User: The target is a DUF1488 domain-containing protein from Sphingomonadales.

Target sequence: MGNYHWVSERDSVGFLGTTDLGEVPFLITADALCEMLNAELDGIDPETALETFVEFETDIHRIAHREFVKRLGGEPPILITSADLE

Starting binder: HNERALEGLTAPEREYERRLERAYFIFRVFYEVKPLIELAERGKIGEERLVREVRRVLERNRISRKAGRNMMRLAMPELSERELERLVDALYDN

Folding the sequences together gives this model.
Amino acid sequence: MGNYHWVSERDSVGFLGTTDLGEVPFLITADALCEMLNAELDGIDPETALETFVEFETDIHRIAHREFVKRLGGEPPILITSADLE
Amino acid sequence: HNERALEGLTAPEREYERRLERAYFIFRVFYEVKPLIELAERGKIGEERLVREVRRVLERNRISRKAGRNMMRLAMPELSERELERLVDALYDN
């Protein structure tokens, strides 16, 4: 029972991040997840993306909270890409 | 019947979908509230009108007191606890 799901139209894992507003919806792209794995693959399939999300969940939630603070005026869901991984 | 045409989702999966839907909804409501507060901070509307307009948004969307408080705290972080509570009382107490 995760707080996450695959979003095929966006090639992303969707999830709920905890913020001062409560739960806020985010997306993290498969490409960002692939970069976190430092994988040699050209990309990852949805099952691998979901497994990667779970493996790095703590780091991903920290990044999500940072991006929420930066983007309060944006529309949901908040998108996390490779560029956001700092 | 609760069709879970929901396409065979389990009970935990249905609960997650409800949480996700609420999260999108709450965030959109916050996006409606925030501009009103910005107008008041610029002096374009007064406090009485701000309370009236924000209350209308919160009531129309059936936003709980807890969620409304969280929105106000986030949008007006400089309010003291006392000031915040007074504002929330004005928004939710008729």

Model: All structures and outcomes discussed here are computed predictions, and none has been measured in an experiment.

User: What happens with arginine in place of the binder's Leu20 and leucine in place of Ala23?

Model: Leu20 rests against the target's His5 and Leu16, and Ala23 against its Glu23, Val24 and Pro25. This design comes out far behind the start in the prediction. It has no reliable placement on the target. Added charge or bulk may be responsible, but the edits cannot be separated.

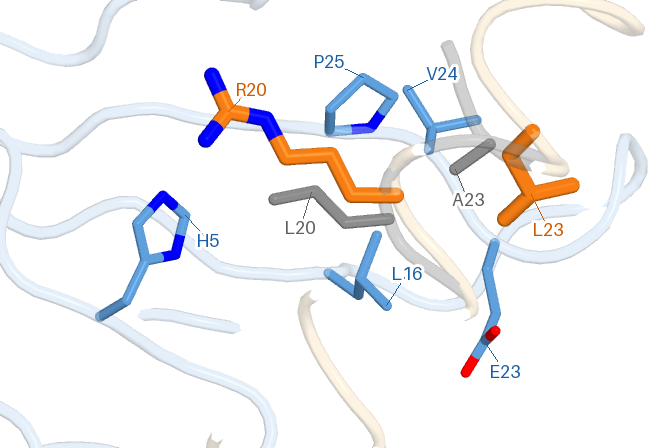
Arg20 and Leu23 overlaid on the earlier pose near target His5, Leu16 and Pro25, with old side chains gray, new ones orange and target residues blue. Each close-up shows one of several predicted models, with close polar atoms joined by dashes; the description keeps to bonds found in a majority of the models.

User: And valine in place of Tyr16?

Model: The tyrosine touches target Asn3, Tyr4, His5 and Leu16, hydrogen bonding to His5 and the backbones of Asn3 and Tyr4. Predicted affinity is much lower with valine, and the binding arrangement is uncertain. Valine is probably too short to cover this strand surface.

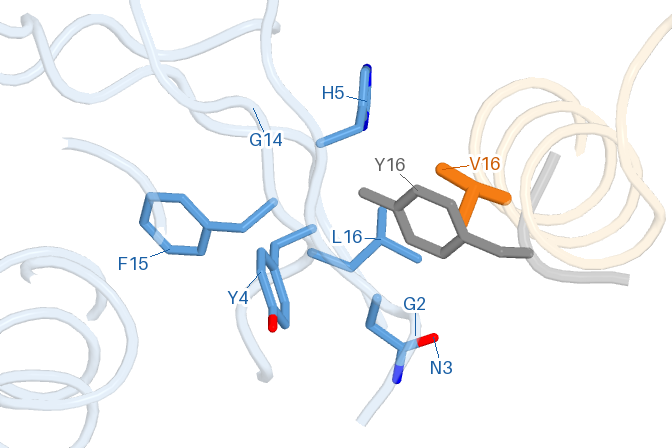
Valine in place of Tyr16, near target Asn3, Tyr4 and His5.

User: What about tyrosine in place of Phe27 and glutamate in place of Phe30?

Model: Both rings touch target Leu21, and Phe27 also meets Pro76 and Ile78. The calculation disfavors the pair and leaves the new contacts unresolved. Added polarity may suit this hydrophobic patch poorly.

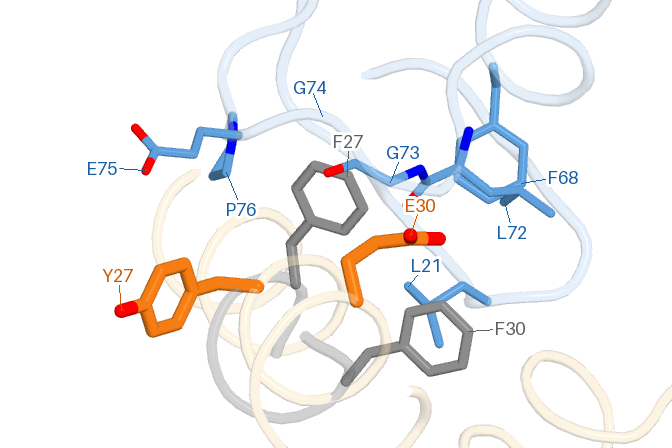
Tyr27 and Glu30 overlaid on the earlier pose near target Leu21 and Pro76.

User: Arginine in place of Tyr16, with methionine in place of Ala23?

Model: Tyr16 covers the target around His5, while Ala23 sits by its Val24 and Pro25. This is a far poorer predicted binder, with no dependable pose. Losing the ring, crowding the alanine's site or both could explain it.

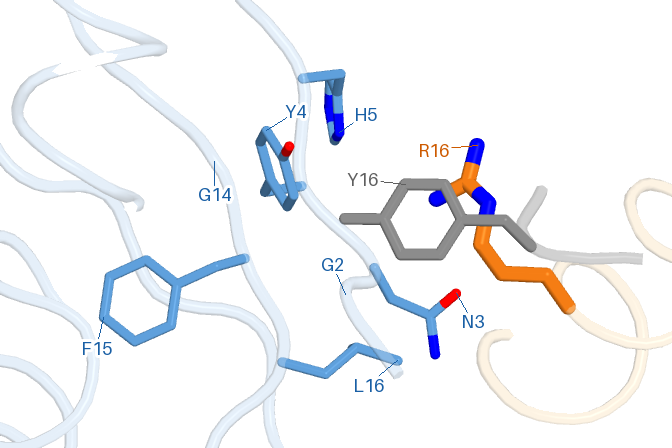
Arginine in place of Tyr16, near target His5 and Leu16.

User: How does tryptophan in place of Pro12 fare?

Model: Pro12 touches the target's Met1. The edit is predicted to impair binding. No trustworthy arrangement emerges, so contacts cannot say why.

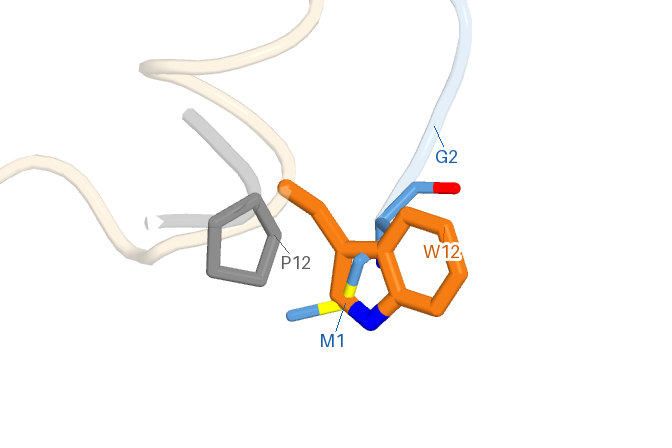
Trp12 overlaid on the earlier pose near target Met1 and Gly2.

User: And methionine in place of both Tyr16 and Ala23?

Model: These residues meet the target around His5 and Pro25, respectively. The design is strongly disfavored by the calculation, and its placement is unclear. Flexible hydrophobic chains may be poor substitutes for a flat ring or a tiny methyl group.

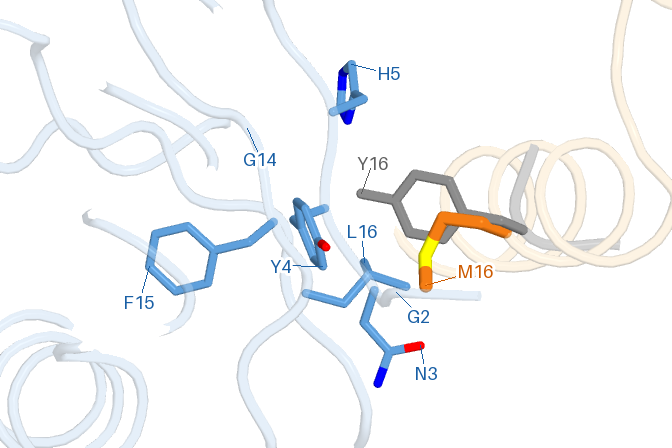
Met16 overlaid on the earlier pose near target His5 and Leu16.

User: Serine in place of Tyr16, with leucine in place of Phe30?

Model: Tyr16 hydrogen bonds to target His5, and Phe30 leans on target Leu21. Predicted affinity is far lower, with no settled pose. Serine keeps a hydroxyl but lacks the ring's reach, a plausible cause, though leucine may contribute.

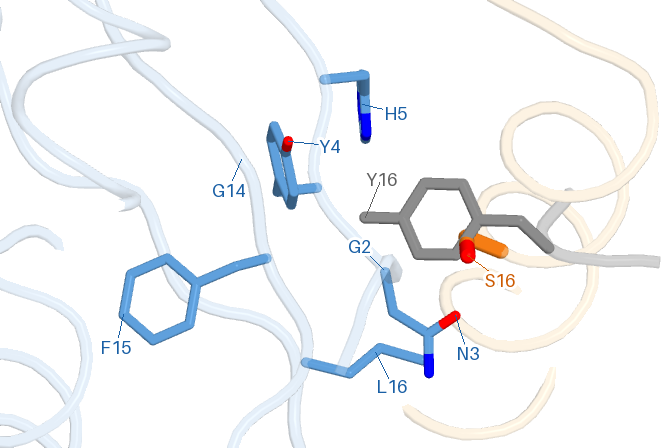
Serine in place of Tyr16, near target Asn3 and His5.

User: What about glycine in place of Leu20 and glutamine in place of Met71?

Model: Leu20 contacts target His5 and Leu16, and Met71 contacts target Leu21. The prediction puts this design far behind the start, still the best design so far. Its contacts are uncertain, but both edits remove hydrophobic surface, and glycine may also loosen the helix.

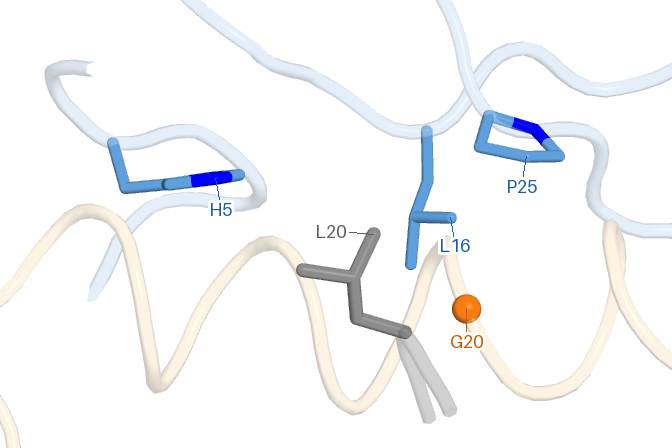
Gly20 overlaid on the earlier pose near target His5, Leu16 and Pro25.

User: And alanine in place of Arg19?

Model: Arg19 forms a salt bridge with the target's Glu23, hydrogen bonds to its Asn3 and touches its Leu16. The edit is predicted to improve binding and is carried forward. Alanine keeps only the Leu16 contact, and the binder shifts. Its Glu13 now meets target His5, its Glu15 hydrogen bonds to Asn3, and its Tyr16 reaches target Gly14 while losing Asn3 and the bond to Tyr4. A small side chain may allow a fit worth more than the salt bridge.

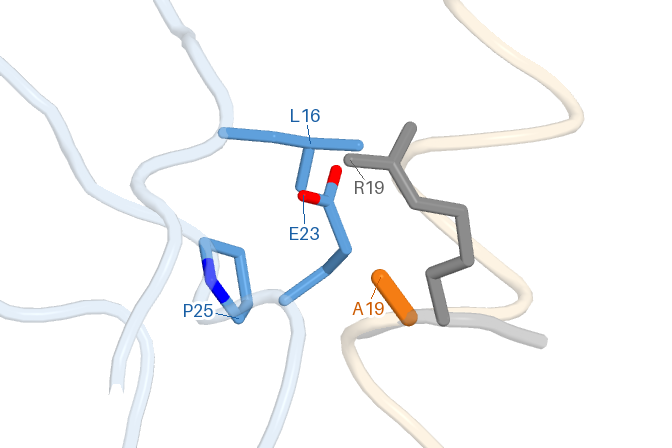
Alanine in place of Arg19 near target Leu16 and Glu23, with the old binder overlaid on the new pose.

User: Leucine in place of Ala67?

Model: Ala67, on the binder's fourth helix, has no consistent target contact. Leucine comes out ahead in the prediction and joins Ala19 in the best design so far. It reaches target Leu21, probably helping to bury that hydrophobic loop residue. Binder Phe27 also trades target Ile78 for Gly73.

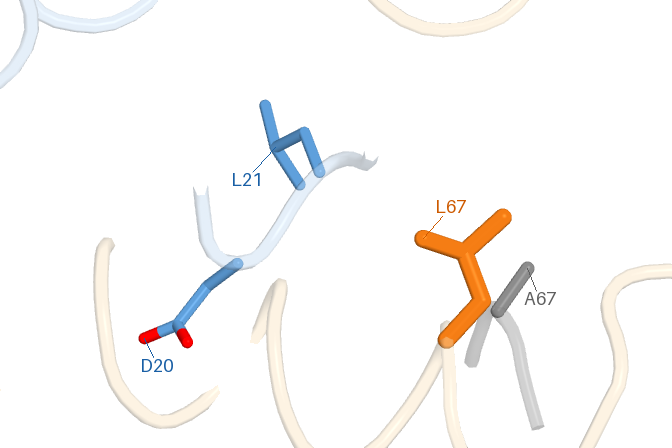
Leucine in place of Ala67, near target Asp20 and Leu21.

User: What does aspartate in place of Glu15 do?

Model: Glu15 hydrogen bonds to target Asn3, touches Leu16 and lies near the similarly charged Glu23. Predicted affinity is about unchanged, so glutamate stays. Aspartate keeps the hydrogen bond and the charge, which may explain the tie, although it loses the packing and binder Pro12 loses its backbone bond to Asn3.

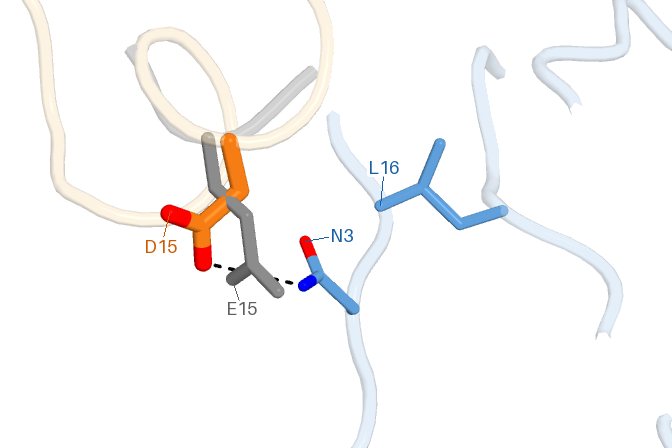
Aspartate in place of Glu15, near target Asn3 and Leu16.

User: Threonine in place of Glu13, with tryptophan in place of Tyr16?

Model: Glu13 touches target His5. Tyr16 now lies against target His5, Gly14, Phe15, Leu16, Pro25 and Phe26, hydrogen bonding to the Phe26 backbone. The pair comes out level in the prediction and is not kept. Threonine bonds to target Asn3, while tryptophan retains much of the packing and adds Pro77 but loses the backbone bond. Another aromatic ring seems tolerable, though threonine, or new contacts from binder Ala5 and Leu6 around target Glu47, may compensate.

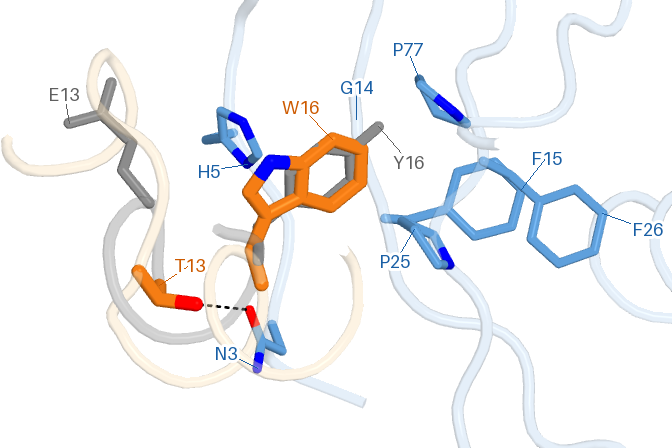
Trp16 and Thr13 with their predecessors, near target Asn3, His5 and Pro77.

User: And arginine in place of Tyr16 by itself?

Model: The tyrosine spans the target's strands from His5 to Phe26. Arginine makes a much poorer predicted binder than the best design so far. It touches only target Asn3 and His5, and binder Leu20 loses target Pro77. Length apparently cannot replace a broad aromatic face.

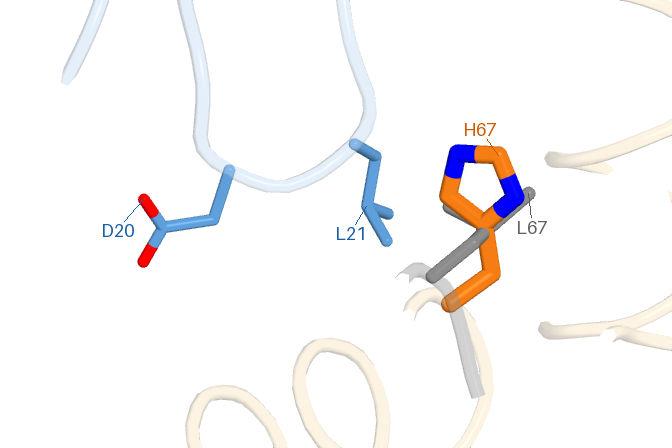
Leucine at position 67 and its histidine replacement are shown near target Asp20 and Leu21.

User: Let me put those in sequence, starting from the design with Ala19 and Leu67. What about histidine in place of Leu67, which precedes that arginine edit?

Model: Leu67 rests on target Leu21. Histidine is disfavored by the calculation. It only grazes target Asp20 and Leu21, while binder Phe27 moves from target Leu21 and Gly73 to Leu72 and Ile78. The polar ring probably covers Leu21 less well.

User: How about asparagine in place of Phe27?

Model: Phe27 nestles among target Leu21, Val24, Phe68, Gly73, Gly74 and Pro76. Predicted binding hardly changes, and phenylalanine stays. Asparagine touches Pro76 and hydrogen bonds to the Gly74 backbone, which may offset the lost packing.

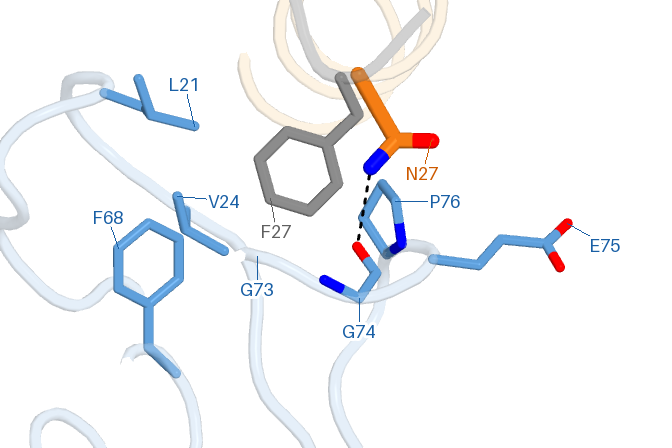
Asparagine in place of Phe27, near target Gly74 and Pro76.

User: The lone arginine in place of Tyr16 comes at this point. What else does it change?

Model: It removes the tyrosine's bond to the backbone of target Phe26. With predicted affinity far lower, the edit is not kept. Binder Pro12 also loses its backbone bond to target Asn3, and binder Glu15 stops packing there, suggesting that the disruption spreads along the helix.

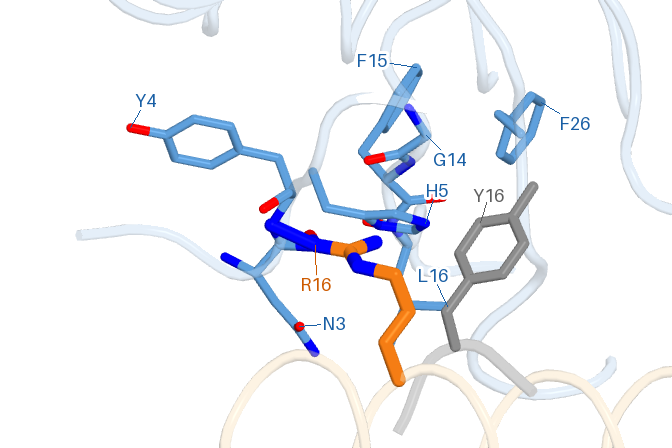
Arginine in place of Tyr16, near target Asn3, His5 and Phe26.

User: Lysine in place of Arg22, with leucine in place of Tyr24?

Model: Arg22 hydrogen bonds to the backbone of target Glu23, and Tyr24 touches target Pro76. The calculation shows no real preference, so neither edit is kept. Lysine makes no lasting contact, while leucine meets target Glu75 and Pro76, perhaps standing in for the ring.

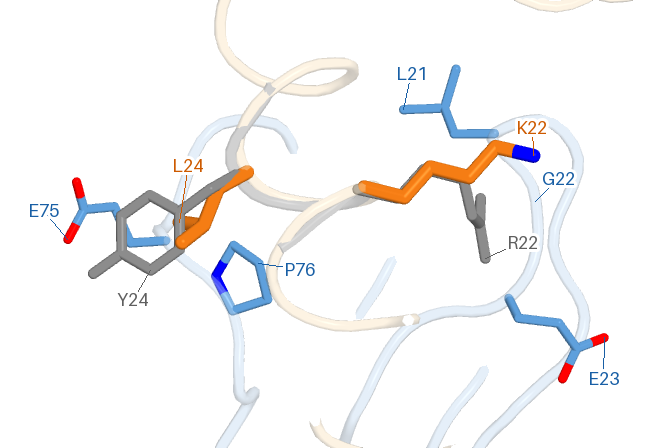
Leu24 and Lys22 with their predecessors, near target Glu23, Glu75 and Pro76.

User: And leucine in place of Arg22?

Model: This removes the same bond to target Glu23. Predicted affinity is again similar, and arginine stays. Leucine finds no steady partner, suggesting that the bond contributes little.

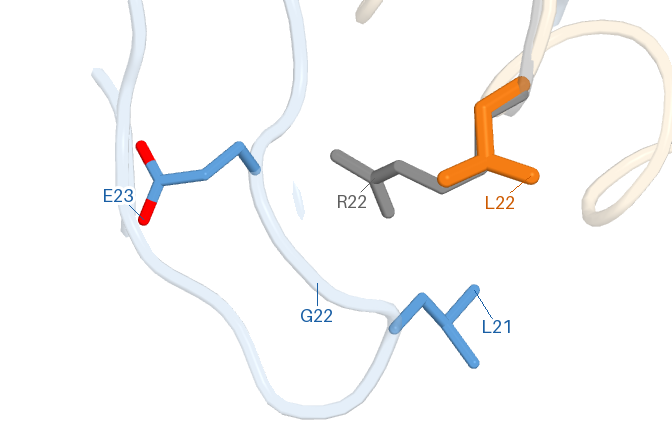
Leucine in place of Arg22, near target Leu21 and Glu23.

User: What about leucine in place of Glu15 and alanine in place of Tyr31?

Model: Glu15 bonds to target Asn3 near the acidic Glu23. Tyr31 lies on target Gly73 and Gly74, bonding to the Gly73 backbone. The pair is favored by the calculation and carried forward. Leucine only brushes target Asn3 and Leu16, alanine still touches Gly73, and binder Phe27 exchanges target Leu21 for Leu72 and Ile78. Less charge repulsion or more room at the loop could help, but neither edit can be credited alone.

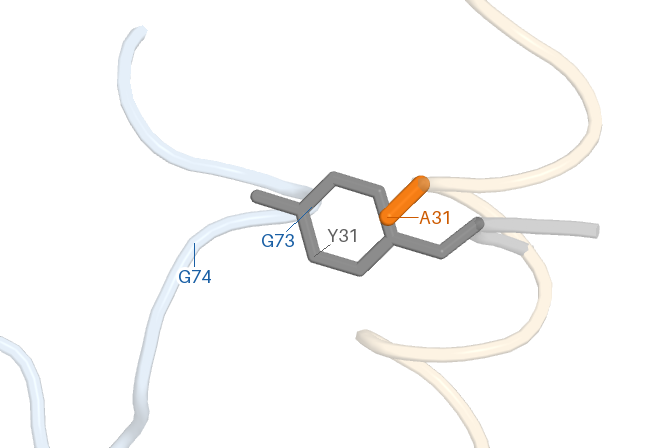
Alanine in place of Tyr31, near target Gly73 and Gly74.

User: Tyrosine in place of Phe30?

Model: Phe30 now touches target Leu72 and Gly73. The prediction is about level with the best design so far, so phenylalanine stays. Tyrosine makes the same contacts, its hydroxyl apparently adding little.

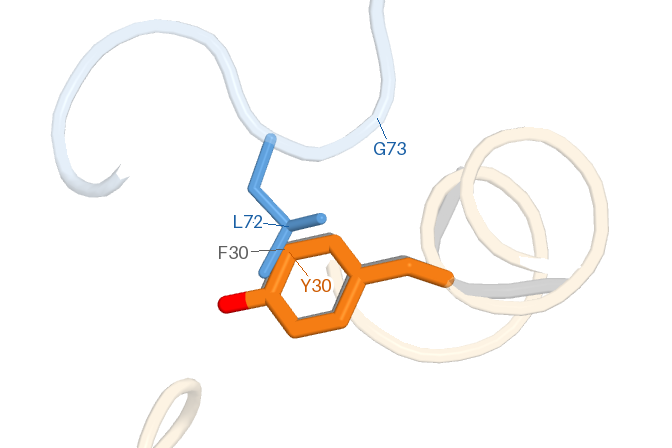
Tyrosine in place of Phe30, near target Leu72 and Gly73.

User: Which design is best overall?

Model: The one carrying Leu15, Ala19, Ala31 and Leu67, which is a far better predicted binder than the start and has a confidently modelled interface.

Its sequence: HNERALEGLTAPERLYERALERAYFIFRVFAEVKPLIELAERGKIGEERLVREVRRVLERNRISRKLGRNMMRLAMPELSERELERLVDALYDN

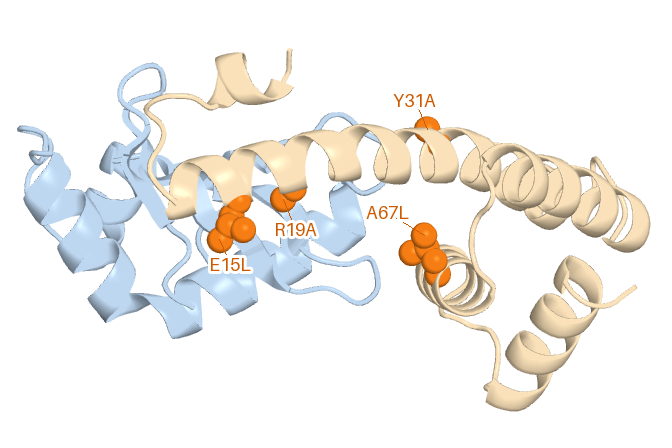
The whole final complex, with the target pale blue, the binder pale orange and side chains that differ from the start as orange spheres.

User: What does this target want from a binder?

Model: The predictions favor an aromatic ring at binder position 16, across the target's strands around His5 and Leu16, with a small residue at 19. They also favor hydrophobic cover for target Leu21 from leucine at 67, alongside binder Ile26, Met71 and Leu74. Binder Leu20 and Ala23 fit against target Pro25 and Pro76 and seem worth keeping, though they change only in paired edits.

Binder Phe27 and Phe30 line the target's loop around Gly73, with asparagine tolerated at 27 and tyrosine at 30. Leucine at 15 and alanine at 31 are favored together, while 22 and 24 appear permissive. The calculations argue against nonaromatic residues at 16, histidine at 67 and, in the starting design, tryptophan at 12 or keeping Arg19 merely for its salt bridge.